# Refining a minibinder against a tetratricopeptide repeat protein

The target is a tetratricopeptide repeat protein from Pseudomonadota, possibly a single domain of it. Its binding site is mostly helical, includes a short loop, and mixes arginines and glutamines with acidic and nonpolar residues.

Target sequence: MRPSFILLLLLTLLAGCETVQKGVDHITDSLDFEKARAKAQESALPTAEARLKSGIAQYEEGNYALAQRTLQGSLAEGLVSRTDQARAYKYLAFIYCVTDRIAQCRQEFSNALSADPKFTLTAAEAGHPTWGPVFRSVSNRR

Starting minibinder, 63 residues: NSSKEEIERLEKETFDTLRVIFFVLDKLARESKSEKVRETAEAMFEIADEILDTADKIFNALA

Computed backbone of the complex, before any changes:
């Protein structure tokens, strides 16, 4: 095993620490996290269902990073219906499974079933080679 | 309580917590009046995504 792997890991950790430190310093200097969180909750809510629609469209366009962010935002802003909550979790699971994040994919299908116990995949969706087996695994544990 | 059930509970708690962090970063990136704060929040998405990927690998290996 060459020592260059150890050096690469150390450089990655140092770069990660420096980037995180800069991010934390800027946020701390410019914004109180507690105040920002309270303000975000006050101002955000009329758009949760609109963000769900946008996130689904972004997924359909193949923009998985943006879709993930938008869908997570819709859930955090507070979707009213159980059906919409389960839809958001479903599309997050699709994204995670096709981006090789199988543990998150599994968790989001579980979240969809918790939000709406009647949630299921359509026949076309259930046949998908990646997320189909994952959904069956979660569903069978019930 | 089996250790498998405890690992699954920890997994859910971990990803739920990280989702709250993503929500805060998203609000900062969209709504802050400071360009530096918006840019920092966007950079922190990349770091948080790396943390999520690592957590995913850990919990998938434990499954």
């Amino acid at each position: 095993m060459r020592p260059s792997f150890i050096l690469l890991l150390l450089l990655t950790l140092l770069a990660g620490c420096e980037t995180v430190q800069k991010g934390v310093d800027h946020i701390t200097d410019s914004l109180d996290f507690e105040k920002a969180r309270a303000k975000a909750q006050e101002s955000a809510l009329p758009t949760a269902e609109a963000r769900l629609k946008s996130g689904i469209a972004q997924y359909e366009e193949g923009n998985y990073a943006l879709a993930q962010r938008t869908l997570q935002g819709s859930l955090a802003e507070g979707l009213v219906s159980r059906t919409d909550q389960a839809r958001a979790y479903k599309y997050l699971a699709f994204i995670y499974c096709v981006t090789d994040r199988i543990a998150q994919c599994r968790q989001e299908f579980s979240n969809a079933l918790s939000a709406d116990p009647k949630f299921t995949l359509t026949a076309a969706e259930a046949g998908h080679p990646t997320w189909g087996p994952v959904f069956r695994s979660v569903s069978n544990r019930r | 309580n089996s250790s498998k059930e405890e690992i699954e509970r920890l997994e859910k708690e971990t990803f739920d917590t990280l989702r709250v962090i993503f929500f805060v970063l998203d609000k900062l990136a969209r709504e802050s009046k400071s360009e530096k704060v918006r840019e920092t929040a966007e950079a922190m998405f990349e770091i948080a995504d790396e943390i999520l990927d690592t957590a995913d690998k850990i919990f998938n290996a434990l499954a």

Every structure and binding outcome here comes from prediction, and none has been measured.

The binder meets the site with two helices. The first runs past the target's Gln107, Glu108 and Ala76, while the second faces the target's Arg69 and the stretch from Arg101 to Gln104. Each trial makes one or more swaps in the parent, meaning the best design so far.

## Trial 1: E11K+E42K+N60A

In the starting binder, Glu11 and Glu42 form salt bridges with target Arg106 and Arg69, respectively. Binder Asn60 grazes target Ile102, Ala103 and Arg106.

The predicted outcome is a large loss of affinity. No reliable binding pose emerges, plausibly because both new lysines would face arginines, though the three swaps cannot be judged separately. The starting design remains the parent.

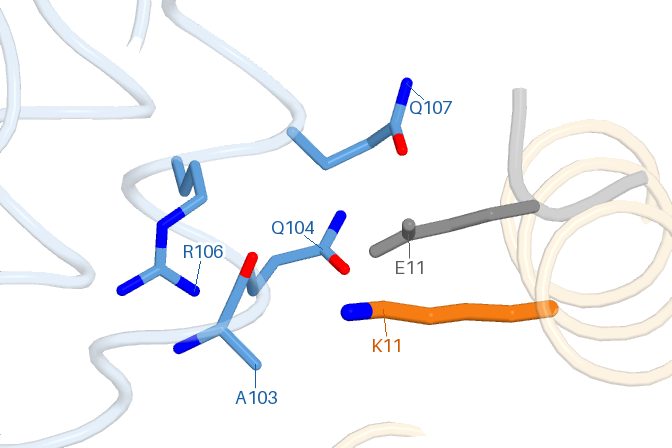
E11K, with the old side chain in gray, the new one in orange, and target Ala103, Gln104, Arg106 and Gln107 in blue. Only one of the repeated predictions is pictured each time, with dashes for its possible hydrogen bonds; the description keeps to bonds found in a majority of the models.

## Trial 2: F23Y+T40K+N60D

Binder Phe23 rests on target Ala76, binder Thr40 has no lasting contact, and binder Asn60 lies at the fringe near target Arg106.

When these swaps are modeled, the complex is stabilized, and this variant becomes the parent. Tyr23 lies against target Ala76 and Glu77, Asp60 forms a salt bridge with target Arg106, and Lys40 stays clear of the target. The wider ring contact and the new charge pair are both plausible contributors, but neither is tested alone.

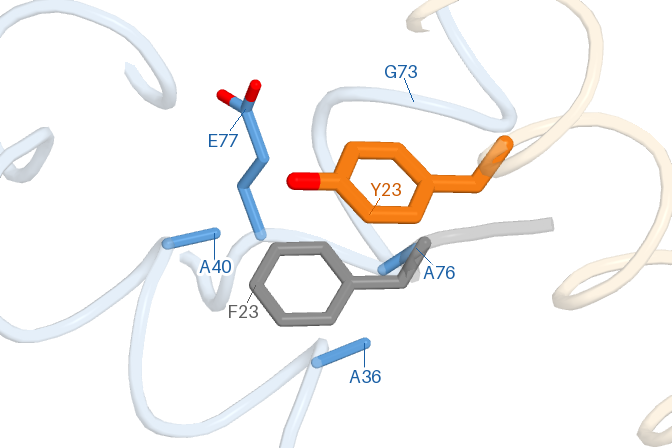
F23Y near target Gly73, Ala76 and Glu77.

## Trial 3: E46P+I47V

Glu46 and Ile47 sit in the binder's second helix, and neither keeps contact with the target.

Introduced into the binder, E46P+I47V improves predicted affinity, and both swaps are carried forward. Pro46 and Val47 do not engage the target either, so the contacts leave the gain unexplained. Proline usually disrupts helices, which makes this a result to generalize with care.

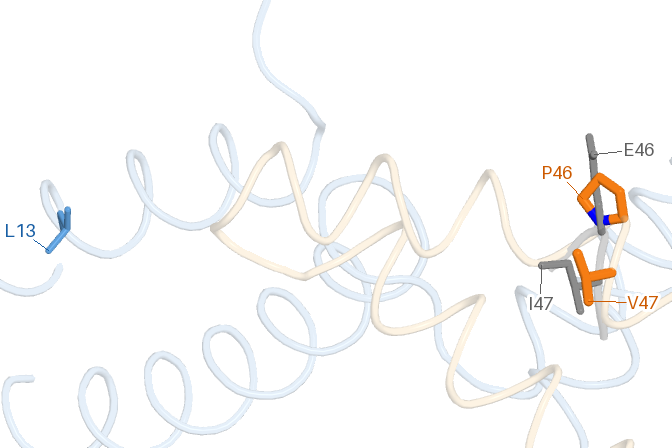
E46P+I47V, drawn with target Leu13.

## Trial 4: K12E+L52F

Binder Lys12 leans on target Gln107. On the binder's second helix, Leu52 nestles among target Tyr96, Arg101 and Gln104.

After these swaps, the binder is expected to show a large loss in affinity, so the parent stays. Phe52 keeps the same neighbors, but Glu12 loses contact and the pose shifts. Binder Lys57 gains a salt bridge to target Asp100, while binder Glu8 and Phe15 part from target Arg141 and Ala103, respectively. The larger ring may displace the binder, although the charge reversal could also contribute.

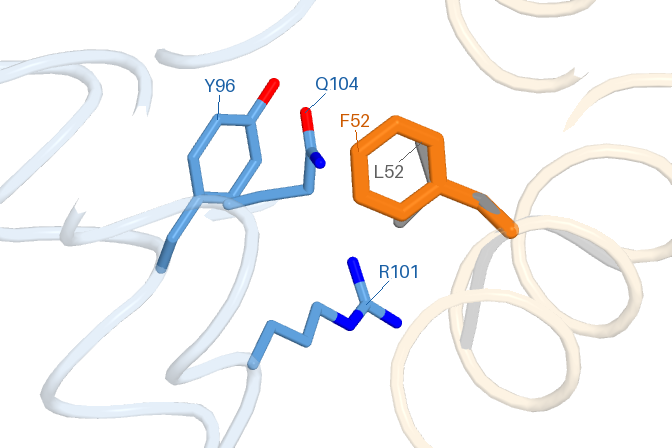
L52F among target Tyr96, Arg101 and Gln104, with the parent overlaid on the new pose.

## Trial 5: L52W

This time binder Leu52 changes alone, in its niche against target Tyr96, Arg101 and Gln104.

L52W yields a binder predicted to grip the target far less firmly, and the swap is dropped. The model finds no convincing pose. Tryptophan is probably too bulky for a space that suits leucine, which would also fit the phenylalanine result.

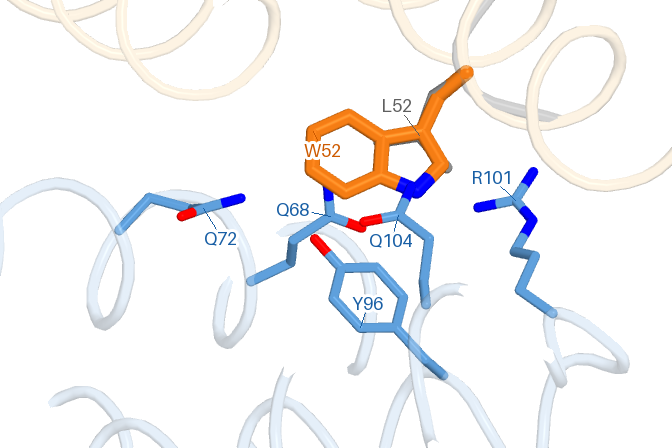
L52W overlaid on the parent's pose, near target Tyr96, Arg101 and Gln104.

## Trial 6: E42R+D49Q+F59L

Binder Glu42 pairs with target Arg69, and binder Asp49 with target Arg101. Near the end of the same helix, Phe59 brushes target Ala103 and Arg106.

The binder with these swaps is a much weaker predicted hit than the parent, which is kept. Arg42 has no stable partner, and Leu59 remains peripheral. Gln49 hydrogen-bonds to target Gln68 and touches target Arg101 without the charge pairing. New salt bridges elsewhere, from binder Glu11 to target Arg106 and binder Lys57 to target Asp100, apparently cannot make up for what is lost.

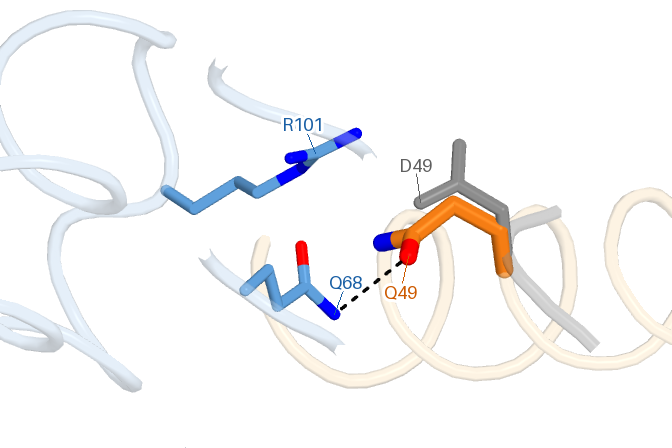
D49Q beside target Gln68 and Arg101.

## Trial 7: F59T

Binder Phe59, which only skims target Ala103 and Arg106, now changes by itself.

The predicted outcome is a loss of affinity, and the parent stands. Thr59 settles against target Ala103, so the contacts offer no clear explanation. One possibility is that threonine, branched close to the backbone, supports the helix less well.

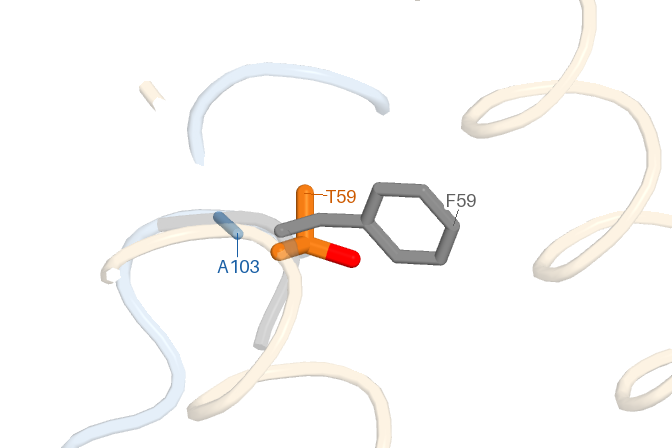
F59T beside target Ala103, with the parent overlaid on the new pose.

## Trial 8: D49Y+D53N

Binder Asp49 and Asp53, a helical turn apart, both form salt bridges with target Arg101.

When D49Y+D53N is modeled, the complex is strongly destabilized, and neither swap is kept. Tyr49 lies against target Ala65 and Gln68 and hydrogen-bonds to that alanine's backbone, while Asn53 hardly reaches target Arg101. Binder Lys57 again pairs with target Asp100. The likely lesson is that neutral contacts substitute poorly for negative charge around this arginine.

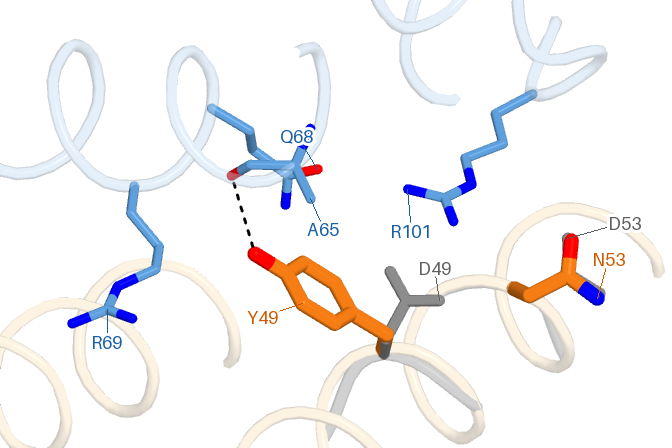
D49Y+D53N with target Ala65, Gln68, Arg69 and Arg101.

## Trial 9: Y23S+D56L

Binder Tyr23 covers target Ala76 and Glu77. Binder Asp56 tucks in beside target Arg101 and hydrogen-bonds to the backbone of target Ile102, Ala103 and Gln104.

Introduced together, these swaps severely compromise predicted affinity, leaving the parent in place. No dependable pose is found. Aspartate is well suited to capping the exposed backbone NH groups at the start of a helix, as it appears to do on the target here, and leucine cannot do that job. Losing the tyrosine ring may add to the cost.

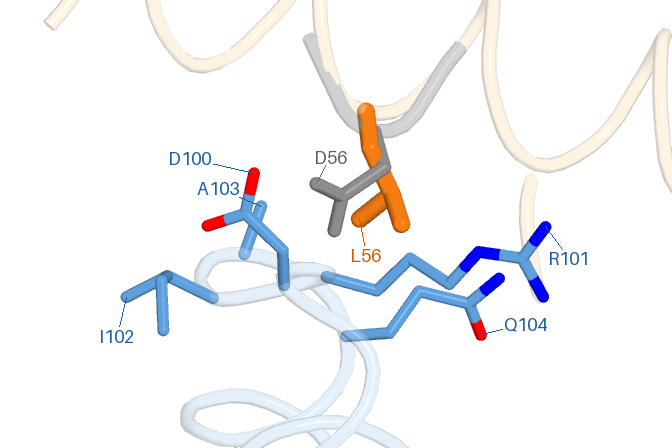
D56L overlaid on the parent's pose, beside target Asp100 through Gln104.

## Trial 10: E11Q

Binder Glu11 paired with target Arg106 in the starting design, but in the parent it makes only glancing contact with that residue and target Ala103.

After E11Q, the binder shows a predicted gain in affinity and becomes the new parent. Gln11 hydrogen-bonds to target Gln107. Glutamine keeps glutamate's length and can donate as well as accept hydrogen bonds. With binder Asp60 now serving target Arg106, a charge at position 11 may have become dispensable.

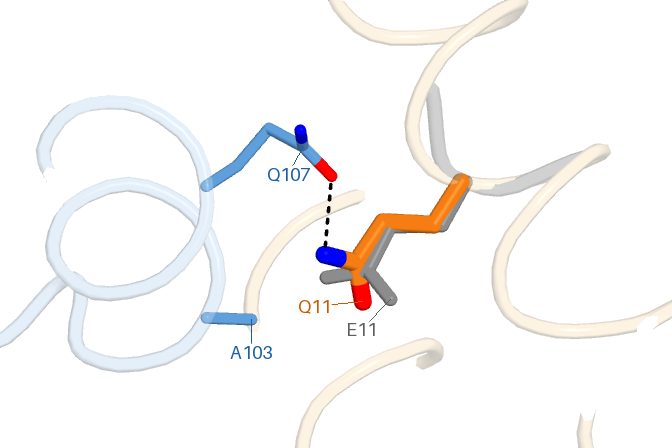
E11Q near target Ala103 and Gln107, with the earlier binder overlaid on the new pose.

## Trial 11: E42I+D49K

In the new parent, Glu42 and Asp49 still form salt bridges with target Arg69 and Arg101, respectively.

E42I+D49K yields a binder expected to hold the target much less firmly, and it is set aside. The model cannot place it with confidence. Isoleucine removes a charge pair and lysine would put positive charge beside an arginine, so both swaps could be at fault.

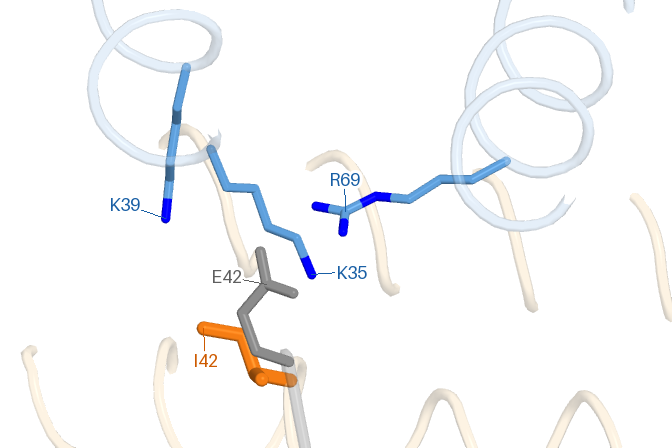
E42I overlaid on the parent's pose, with target Lys35, Lys39 and Arg69.

## Trial 12: F22M

Phe22, on the binder's first helix, lightly touches target Gln68 and Gln72.

The binder with F22M is a weaker predicted hit, so phenylalanine stays. Met22 grazes only target Gln68. Elsewhere, binder Tyr23 gains contact with target Gly73, while binder Leu52 loses target Tyr96. The rigid ring may help position its neighbors despite making little direct contact.

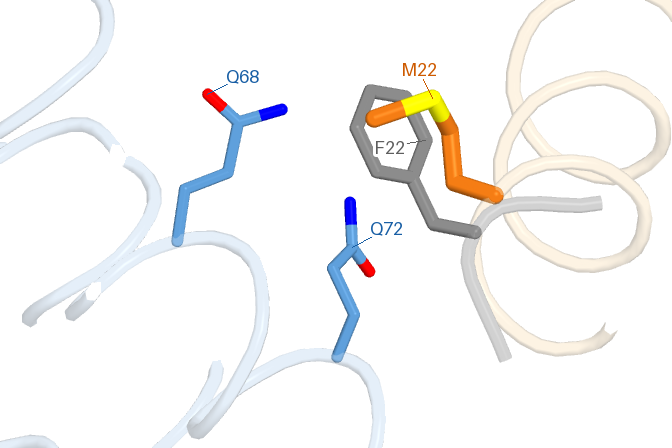
F22M beside target Gln68 and Gln72.

## Trial 13: R38M+E42R+L52M

Binder Arg38 has no regular target partner, while binder Glu42 pairs with target Arg69. Binder Leu52 sits against target Tyr96, Arg101 and Gln104, and its backbone hydrogen-bonds to that glutamine.

The predicted outcome is a loss of affinity, and the parent is retained. Met38 and Arg42 make no sustained contact. Met52 keeps leucine's neighbors and also reaches target Gln68, but lacks the backbone hydrogen bond. Binder Arg19 loses its hydrogen bond to target Gln72 as well. The broken salt bridge at position 42 is a likely contributor, and methionine's own effect remains unresolved.

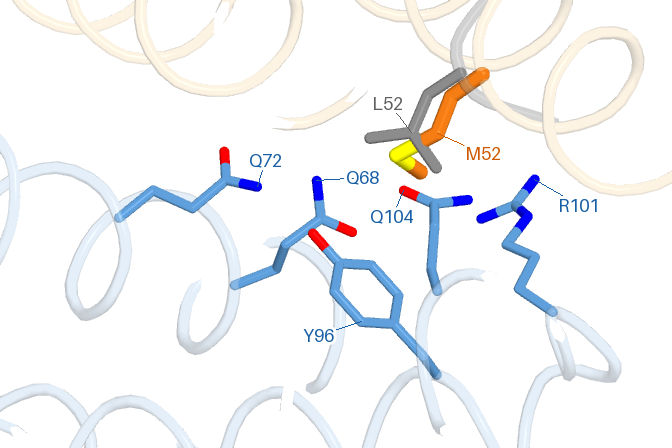
L52M among target Gln68, Gln72, Tyr96, Arg101 and Gln104.

## Trial 14: R19L

Binder Arg19 stretches along target Gln72 and Leu75, hydrogen-bonds to that glutamine, and forms a salt bridge with target Glu108.

When R19L is modeled, the complex is greatly destabilized, so arginine is kept. No trustworthy pose remains. Leucine can mimic part of arginine's nonpolar stem, but it lacks the reach and charged tip that probably anchor this helix.

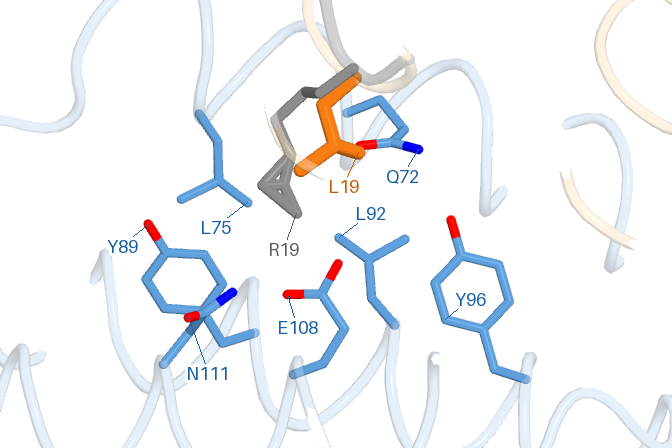
R19L overlaid on the parent's pose, near target Gln72, Leu75, Tyr89 and Glu108.

## Trial 15: K57R

Binder Lys57 hydrogen-bonds to the backbone of Asp100 in the target's loop.

Introduced into the binder, K57R leaves predicted affinity about the same, and the parent is not replaced. Arg57 makes no persistent target contact, which suggests that the lysine's hydrogen bond contributes little.

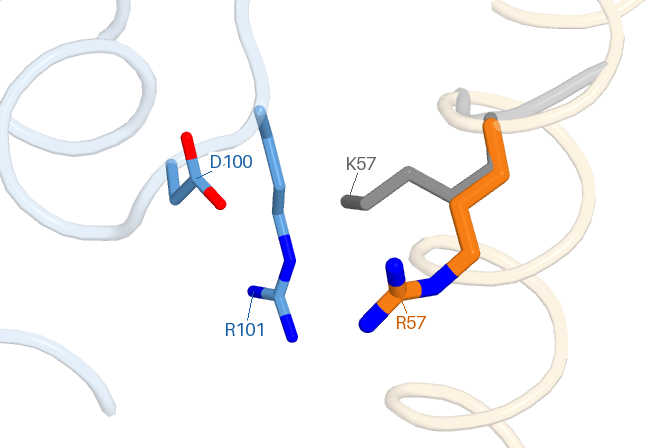
K57R near target Asp100 and Arg101.

## Trial 16: R19V+Y23M+L52Y

Binder Arg19 engages target Gln72, Leu75 and Glu108, and binder Tyr23 lies over target Ala76 and Glu77. Binder Leu52 fills the niche beside target Tyr96.

After these swaps, computed affinity falls far below that of the parent, which carries on. There is no reliable pose to inspect. Removing Arg19 and enlarging Leu52 each proved costly alone, so similar effects probably operate here, while the role of Met23 is unknown.

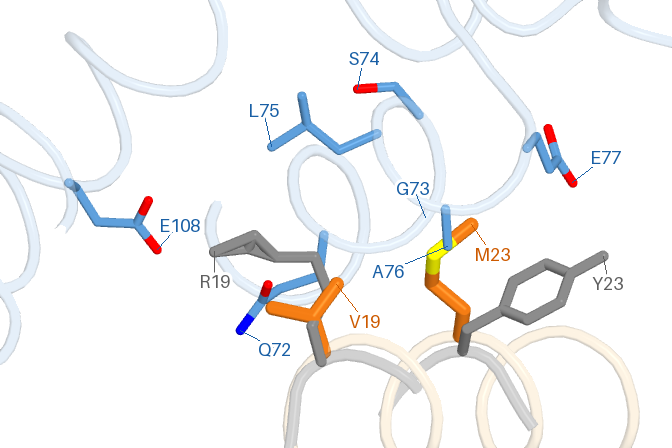
R19V+Y23M overlaid on the parent's pose, with target Gln72, Leu75, Ala76, Glu77 and Glu108.

## Trial 17: R19N+L52Y

Binder Arg19, the partner of target Glu108, now becomes a short polar residue. Binder Leu52, against target Tyr96, Arg101 and Gln104, again becomes tyrosine.

R19N+L52Y yields a binder predicted to grip far less firmly, and the parent is unchanged. The pose is again uncertain, even with binder Tyr23 intact. Asparagine likely lacks the length and charge needed at position 19, and tyrosine may crowd position 52.

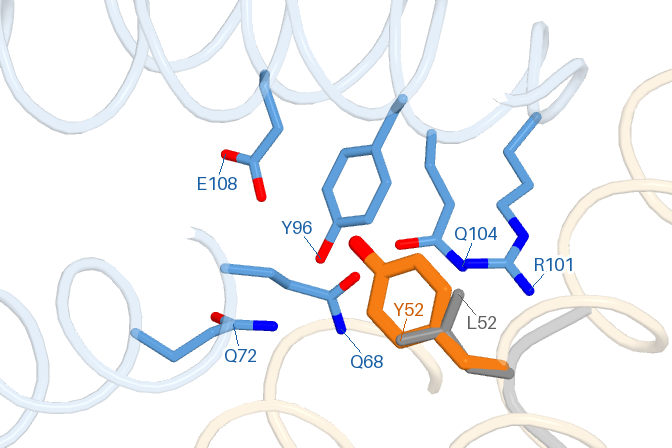
L52Y overlaid on the parent's pose, near target Tyr96, Arg101 and Gln104.

## The final design

The best design is the one from trial 10, carrying E11Q+F23Y+T40K+E46P+I47V+N60D. Its interface is modeled with confidence, and it is predicted to bind far better than the starting design.

Final sequence: NSSKEEIERLQKETFDTLRVIFYVLDKLARESKSEKVREKAEAMFPVADEILDTADKIFDALA

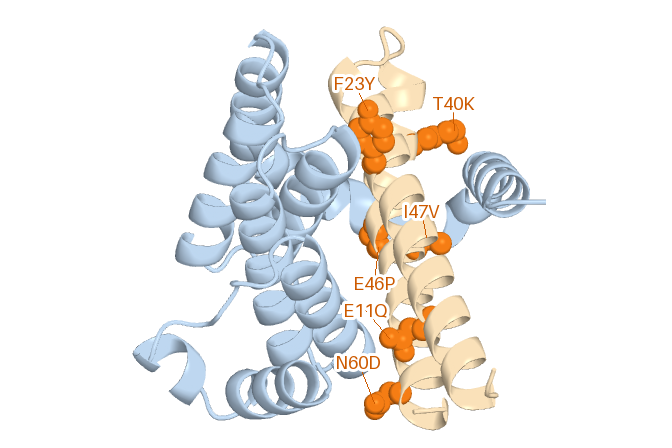
The final complex, with the target in pale blue, the binder in pale orange, and side chains that differ from the start as orange spheres.

## What this target wants from a binder

The predictions favor acidic side chains facing the target's arginines: binder Glu42 at target Arg69, binder Asp49 and Asp53 at target Arg101, and binder Asp60 at target Arg106. Binder Asp56 appears to cap the target helix that begins at Ile102. Every variant that removes an acid from position 42, 49, 53 or 56 fares worse, although each carries other swaps too. Binder Asp26 pairs with target Arg51 and Arg69 but is untested.

On the binder's first helix, the predictions favor a long, positive arginine at 19, reaching target Glu108, and a neutral glutamine at 11, meeting target Gln107. Phenylalanine is preferred to methionine at 22, and tyrosine at 23 belongs to an improving combination. Binder Phe15 lies against target Ala103, Gln104 and Gln107 and is never varied.

On the second helix, the predictions favor a leucine-sized side chain at 52 and phenylalanine over threonine at 59, while 57 accepts lysine or arginine. They argue against aromatic bulk at 52, short neutral residues at 19, and neutralizing or reversing the acids that face target Arg69 and Arg101.